Q: The target is glycine reductase B from Lactobacillales.

Target sequence: MKVILLFDQIQAGYGGKERPNTPLGLEKGGIGSYLMFKDVFAAHDLKVLATVYCGPDYFQANKEEVLHKIANLMKKAQPDVLLCGPCFNYDTYAQMAAEVAAYIQDQTPVRTYVACSAENEAVVDRYKDQVKIIQMPKKGGVGLTDALHHIAEILSGPAEADWPHFFH

Starting minibinder sequence: MASKKNRKAYKKELKKVEKAFEKYVDKMRKKIRKAGGKDADKLFWEMLEVLLKYSFKIRKLKYLIWGREGPKPELFAMLN

Co-folded model of the target and the binder:
């Protein structure tokens, strides 16, 4: 199965929270934090085609343009899955991930998932009934290994399956 | 973009950093596969911190060498 990742600037390896205006960009294959997924994705025949990344402040300032460009990427690259995240203790990233996932799910046939920790309570509460949000541990918390396996199982599994690992 | 002499030095440093990064990731993946539970989680969080530091250093070196932060994927130029 072919995967595209959506990251913020941090997970993409472009800096920290001091760079929230990182412009929309695209890299071939997996970058940044993708390397923590690499083994579990390989075990489930999940291949990352590309990583799209954006600072969440840039996203909010250029929302319509960013959403349109990501939808065009989905239509042209035709991945099987878009994974937005993982989001930990960065609420504006979680908000961007949820908004992109909702838009792409509505505007394209691409399966979409958010991976997000409960630290982002407002985002989870607002979006859990609109998009599928996979539970992540809080930053530094127990359960990261299990969450990586759950992501790979969900992405490679049936499209309409209801997993206990979603927020409900 | 750096001078010709400085670009050669940055390219040499880039290769060294990329090789060290690959060795680090390979070692950590082996440790994580052998570990379980809380030990594997701790190793993953540690690897993520180091991985993002290396990624940032590599992108800065690429910028110094070529004046851009990485290769432009021709197949994915669709963003423009």
């Amino acid at each position: 199965m072919k995967v595209i990742l959506l990251f913020d600037q941090i997970q993409a390896g472009y800096g920290g929270k001091e760079r929230p205006n990182t412009p929309l960009g695209l890299e071939k294959g997996g970058i940044g934090s993708y390397l923590m997924f690499k083994d579990v994705f390989a075990a489930h025949d999940l291949k990352v085609l590309a990583t799209v990344y954006c600072g969440p402040d840039y996203f909010q300032a250029n929302k319509e343009e960013v959403l349109h460009k990501i939808a065009n990427l989905m239509k042209k690259a035709q991945p099987d899955v878009l994974l937005c995240g993982p989001c930990f203790n960065y609420d504006t990233y979680a908000q961007m991930a949820a908004e992109v996932a909702a838009y792409i799910q509505d505007q394209t046939p691409v399966r979409t998932y958010v991976a997000c920790s409960a630290e982002n309570e407002a985002v989870v509460d607002r979006y859990k009934d609109q998009v599928k949000i996979i539970q992540m541990p809080k930053k530094g918390g127990v359960g990261l290994t299990d969450a990586l396996h759950h992501i790979a199982e969900i992405l490679s599994g049936p499209a309409e399956a209801d997993w206990p690992h979603f927020f409900h | 973009m750096a001078s010709k002499k400085n670009r050669k030095a940055y390219k040499k440093e880039l290769k060294k950093v990329e090789k060290a990064f690959e060795k680090y990731v390979d070692k950590m993946r082996k440790k994580i596969r052998k570990a379980g539970g809380k030990d594997a989680d701790k190793l993953f969080w540690e690897m993520l911190e180091v991985l993002l530091k290396y990624s940032f250093k590599i992108r800065k070196l690429k910028y110094l060498i070529w004046g851009r932060e990485g290769p432009k994927p021709e197949l994915f130029a669709m963003l423009n």

All structures and binding effects here are computed predictions, untested by experiment.

Binder F21 rests against target L35, and binder M78 against target K76. Does F21I/M78Q make the binder stick better?

A: No, predicted binding stays roughly where it was. I21 still meets target L35, while Q78 only grazes target K76, suggesting that neither original side chain is essential. The starting design remains the parent, the best so far, on which mutations are made.

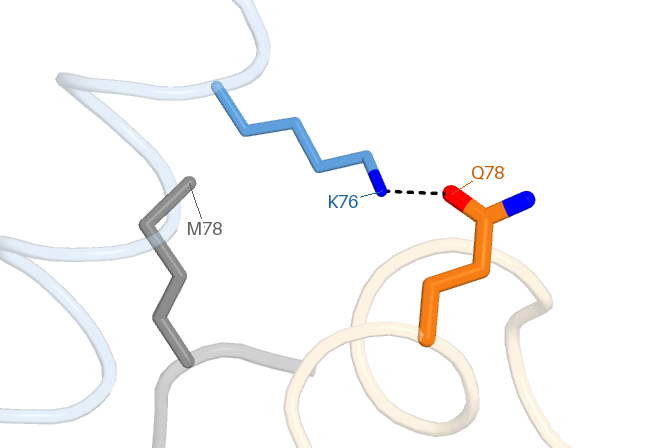
M78Q near target K76, with the old binder overlaid on the new pose: old side chain gray, new one orange, target residues blue. Throughout, dashed lines are the polar contacts of just the one model drawn; the text counts only contacts that most of the models share.

Q: Binder R29 forms a salt bridge with target D39 but lies against the positive K38, and binder R59 hydrogen-bonds to target Y14. Is R29F/R59H worth pursuing?

A: Yes, it is predicted to bind far better and becomes the parent. F29 lies against target K38 and D39, while H59 hydrogen-bonds to the target's A12 backbone and touches G13 and Y14. Relieving charge repulsion may outweigh losing the salt bridge, though neither mutation is tested alone.

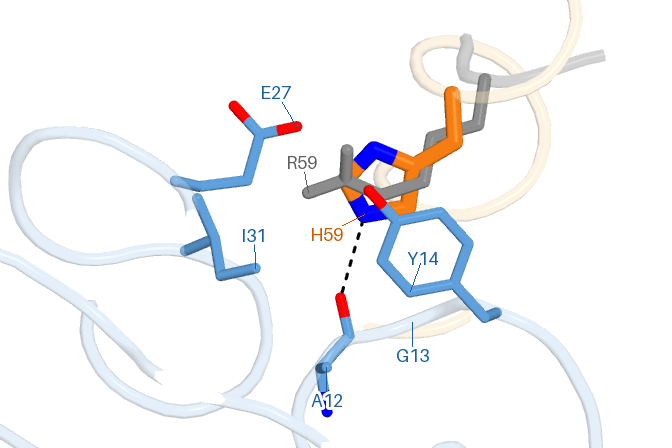
R59H among target A12, G13, Y14, E27 and I31.

Q: Binder D41 hydrogen-bonds to the target backbone from G143 to T145. Binder W45 bonds to the target's G141 backbone and contacts F88, K138 to G140, and L144. Is D41Y/W45V a gain, a loss or neutral?

A: A large predicted loss. No reliable bound arrangement emerges, so new contacts are unknown. Removing both the carboxylate and the broad tryptophan ring probably dismantles an anchor.

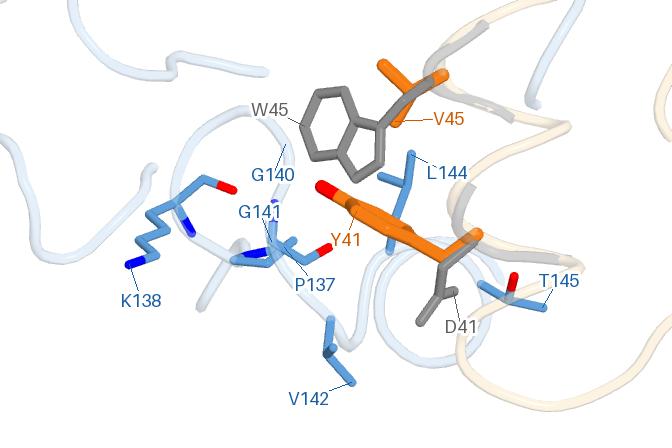
D41Y/W45V overlaid on the parent's pose, near target K138, G141, L144 and T145.

Q: Binder F21 and L51 both touch target L35. After F21Q/L51V, does binding go down?

A: No, predicted binding goes up, and this becomes the parent. Both new residues retain target L35, and V51 adds G32. Binder V25 also reaches target L35, and binder H59 bonds to target Y14. Smaller side chains may let the helices settle more snugly.

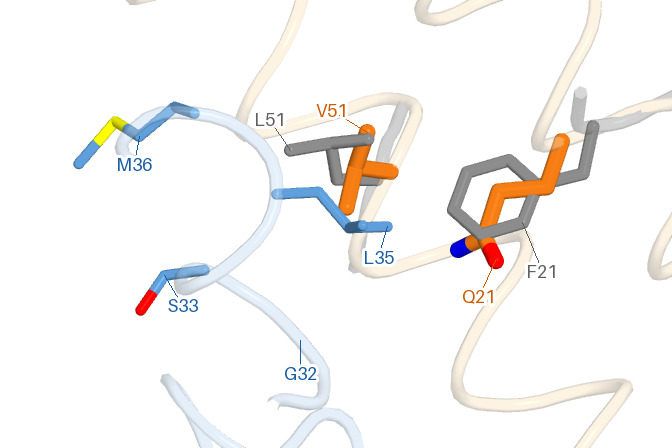
F21Q/L51V beside target G32, S33, L35 and M36.

Q: Binder F44 contacts target M36, L144, T145 and L148, and binder L48 contacts target S33 and M36. Would F44Y/L48N bind less well than the parent?

A: No, about as well in the prediction, so the parent stays. Y44 keeps the same neighbors, while N48 hydrogen-bonds to target S33 and still touches M36. That bond may compensate for the lost hydrophobic surface.

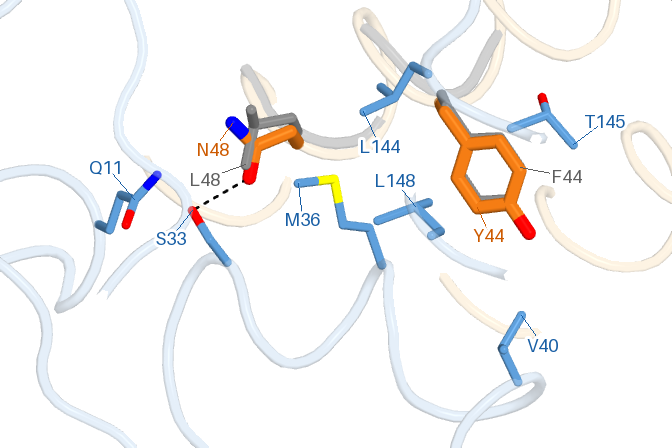
F44Y/L48N with target S33, M36, L144, T145 and L148.

Q: Binder S55 only brushes target A12, G13 and G32. Does pairing that same mutation beside target S33 with S55D, as L48N/S55D, improve binding?

A: No, modeled binding holds level. N48 again bonds to target S33, and D55 to the target's G32 backbone, but binder V25 and F29 lose some packing. The new bonds may merely repay the cost of removing water from polar groups.

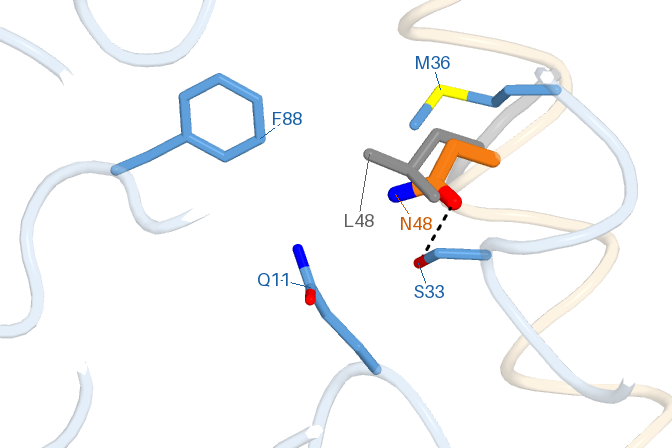
L48N near target Q11, S33, M36 and F88.

Q: Binder F29 touches target M36, K38 and D39, while binder K72 sits near the like-charged target K28. Is F29Y/K72D worth pursuing?

A: Yes, it is expected to bind better and is carried forward. Y29 hydrogen-bonds to the target backbone at L35, M36 and K38, while D72 makes no lasting contact. The added hydroxyl, reduced repulsion or both could be responsible.

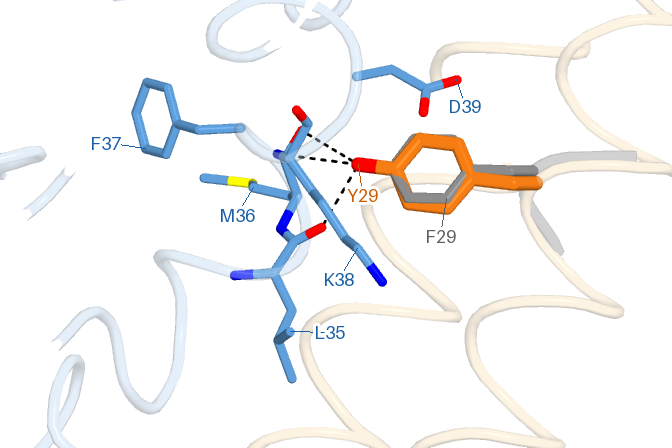
F29Y beside target L35 through D39.

Q: Binder S55 has little target contact, and binder K62 forms a salt bridge with target E27. How would you label S55H/K62Y: gain, loss or neutral?

A: Neutral, by prediction. H55 meets target Y14 and I31 and hydrogen-bonds to E27, which Y62 leans against. Losing the salt bridge and binder H59's bond to target A12 may cancel those additions.

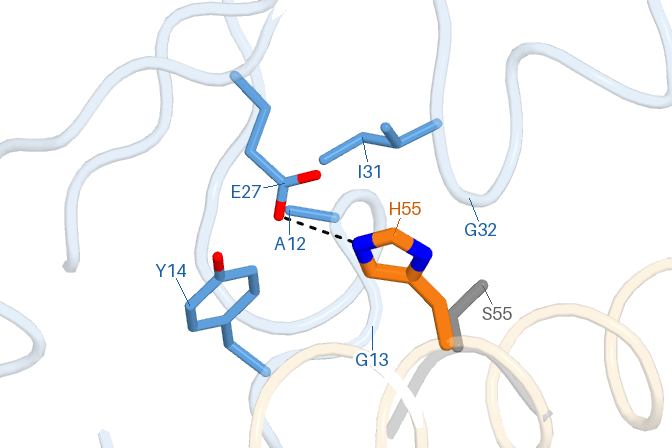
S55H among target Y14, E27, I31 and G32.

Q: Binder F56 lies against target Y14, G15 and R19, with a backbone bond to G13. Binder L75 touches target L26, E27 and K28. Does binding drop after F56Y/L75M?

A: No, it is predicted to stay level. Y56 keeps the backbone bond and now hydrogen-bonds to target R19, while M75 retains target L26 and K28. These conservative swaps seem to preserve what matters.

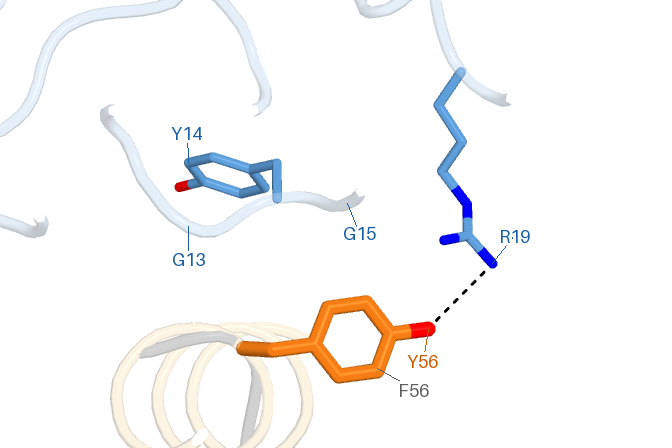
F56Y with target G13, Y14, G15 and R19.

Q: Binder D41 bonds to target G143 through T145, and binder L79 rests on target L24, G25, L26 and K69. Would D41A/L79F bind less well than the parent?

A: Yes, less well in the prediction. A41 only touches target V142, and binder Y29 loses bonds to target L35 and K38. F79 adds target L73 and a backbone bond to N72, but these probably cannot replace the aspartate's hydrogen bonds.

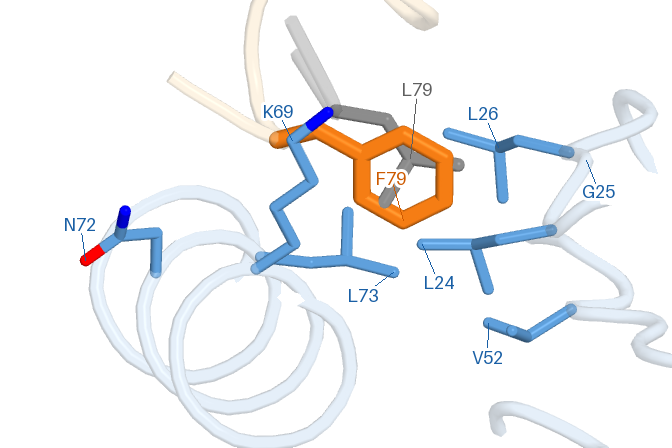
L79F among target L24, G25, L26, K69, N72 and L73.

Q: Binder Q21 touches target L35, and binder L75 spans target L26 to K28. Does Q21M/L75M make the binder stick better?

A: No, computed binding is about the same. M21 keeps target L35, and M75 keeps target L26 and K28 but loses E27. Extra hydrophobicity at binder position 21 appears to offer little.

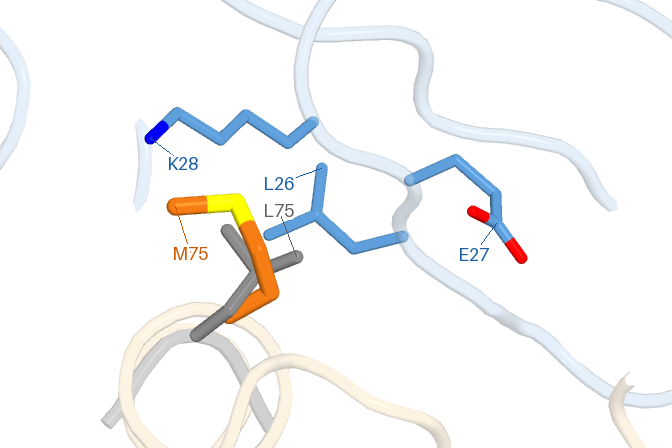
L75M beside target L26, E27 and K28.

Q: Binder L48 meets target S33 and M36, and binder L79 meets target L24 to L26 and K69. Is L48N/L79M worth pursuing?

A: Not for binding, which is predicted to be unchanged. N48 bonds to target S33, and M79 holds target L24, L26 and K69. Flexible methionine seems an adequate substitute for leucine.

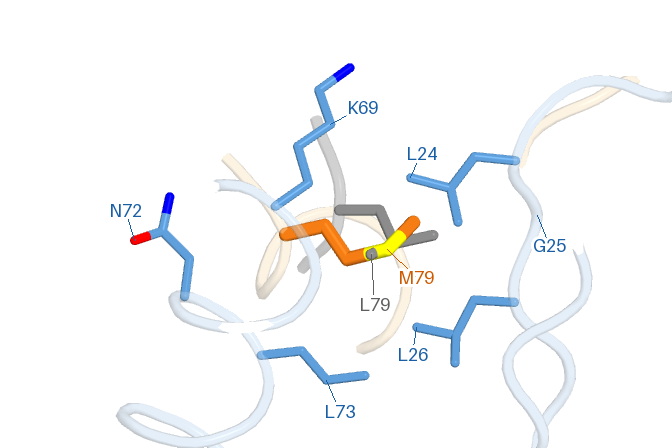
L79M near target L24, G25, L26 and K69.

Q: Take binder D41 again, bonded to target G143 through T145, and binder L79, against target L24 to L26 and K69. Is D41L/L79Y a gain, a loss or neutral?

A: A large predicted loss. L41 touches target G141 and V142 without hydrogen bonds, while Y79 bonds to the target's G25 and L26 backbone but leaves L24 and K69. Leucine resembles aspartate in shape yet cannot accept bonds from backbone amides, a likely cause, though Y79 may contribute.

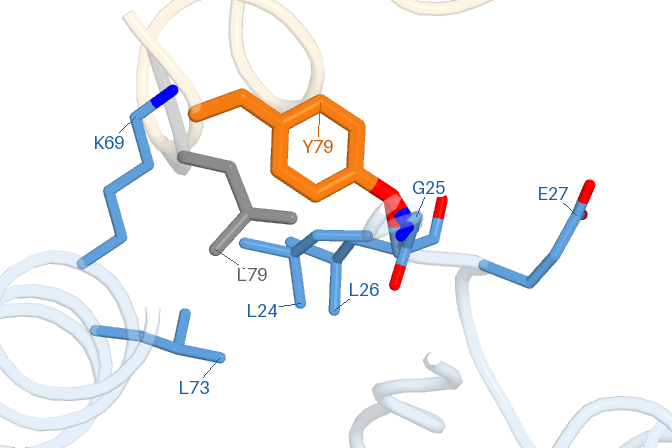
L79Y with target L24, G25, L26 and K69.

Q: Binder A40 skims target T145, and binder H59 bonds to the target's A12 backbone while touching G13 and Y14. After A40D/H59S, does binding fall?

A: No, it stays level in the prediction. D40 rests on target T145, while S59 bonds to the target's G13 backbone and touches Y14. A small polar residue can apparently serve this loop too.

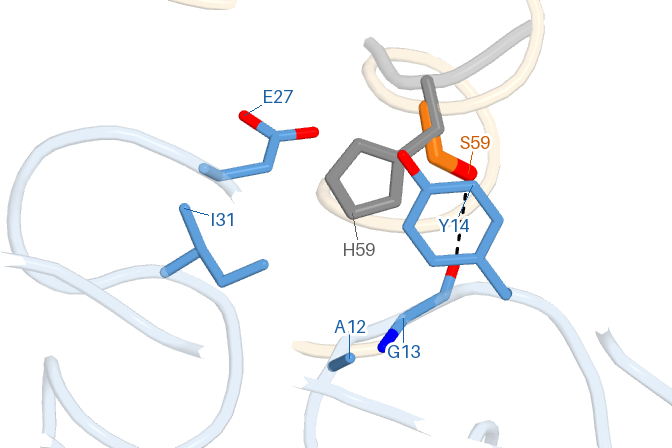
H59S near target A12, G13 and Y14.

Q: Binder M78 contacts target L73, K76 and A77, while binder L79 covers target L24 to L26 and K69. Would M78Y/L79Y bind less well than the parent?

A: Yes, weaker binding is predicted. Y78 loses target A77 and a backbone bond to K76. Y79 bonds to the target's G25 backbone, but binder L75 slips off target E27. Adjacent rigid rings may fit this patch poorly.

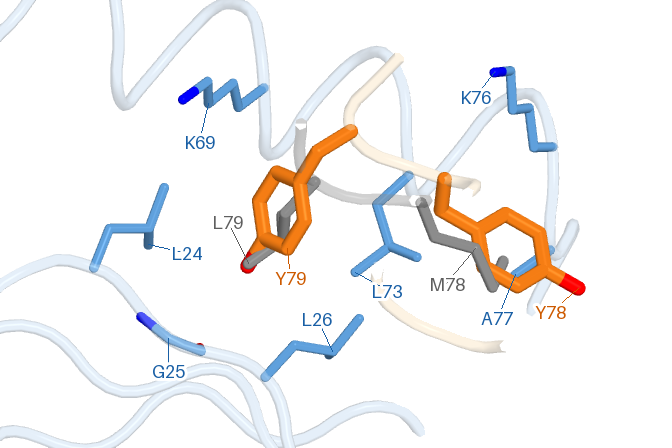
M78Y/L79Y among target L24, G25, L26, L73, K76 and A77.

Q: Which design ranks best overall?

A: The one carrying F21Q/R29Y/L51V/R59H/K72D, predicted to bind far better than the start, with a confidently modeled interface.

Its sequence: MASKKNRKAYKKELKKVEKAQEKYVDKMYKKIRKAGGKDADKLFWEMLEVVLKYSFKIHKLKYLIWGREGPDPELFAMLN

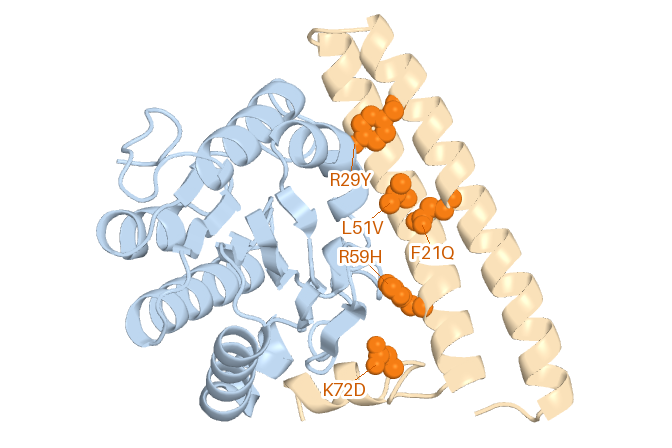
The whole final complex, target pale blue and binder pale orange, with side chains that differ from the start as orange spheres.

Q: What does this target want from a binder?

A: The predictions favor binder D41 and W45 as an anchor around target G141 to T145, although their mutations always come paired. They also favor aromatics at binder positions 44 and 56, tyrosine at 29 to reach the target backbone, and a hydrogen-bonding residue at 59. Binder Q21 and V51 together suit target L35, and leucine or methionine suits binder positions 75 and 79.

They argue against replacing binder D41 with nonpolar or aromatic residues, putting rings at binder position 79, and placing positive charges beside target K28 and K38. Added hydrogen bonds, as from binder N48, do not by themselves promise a predicted gain.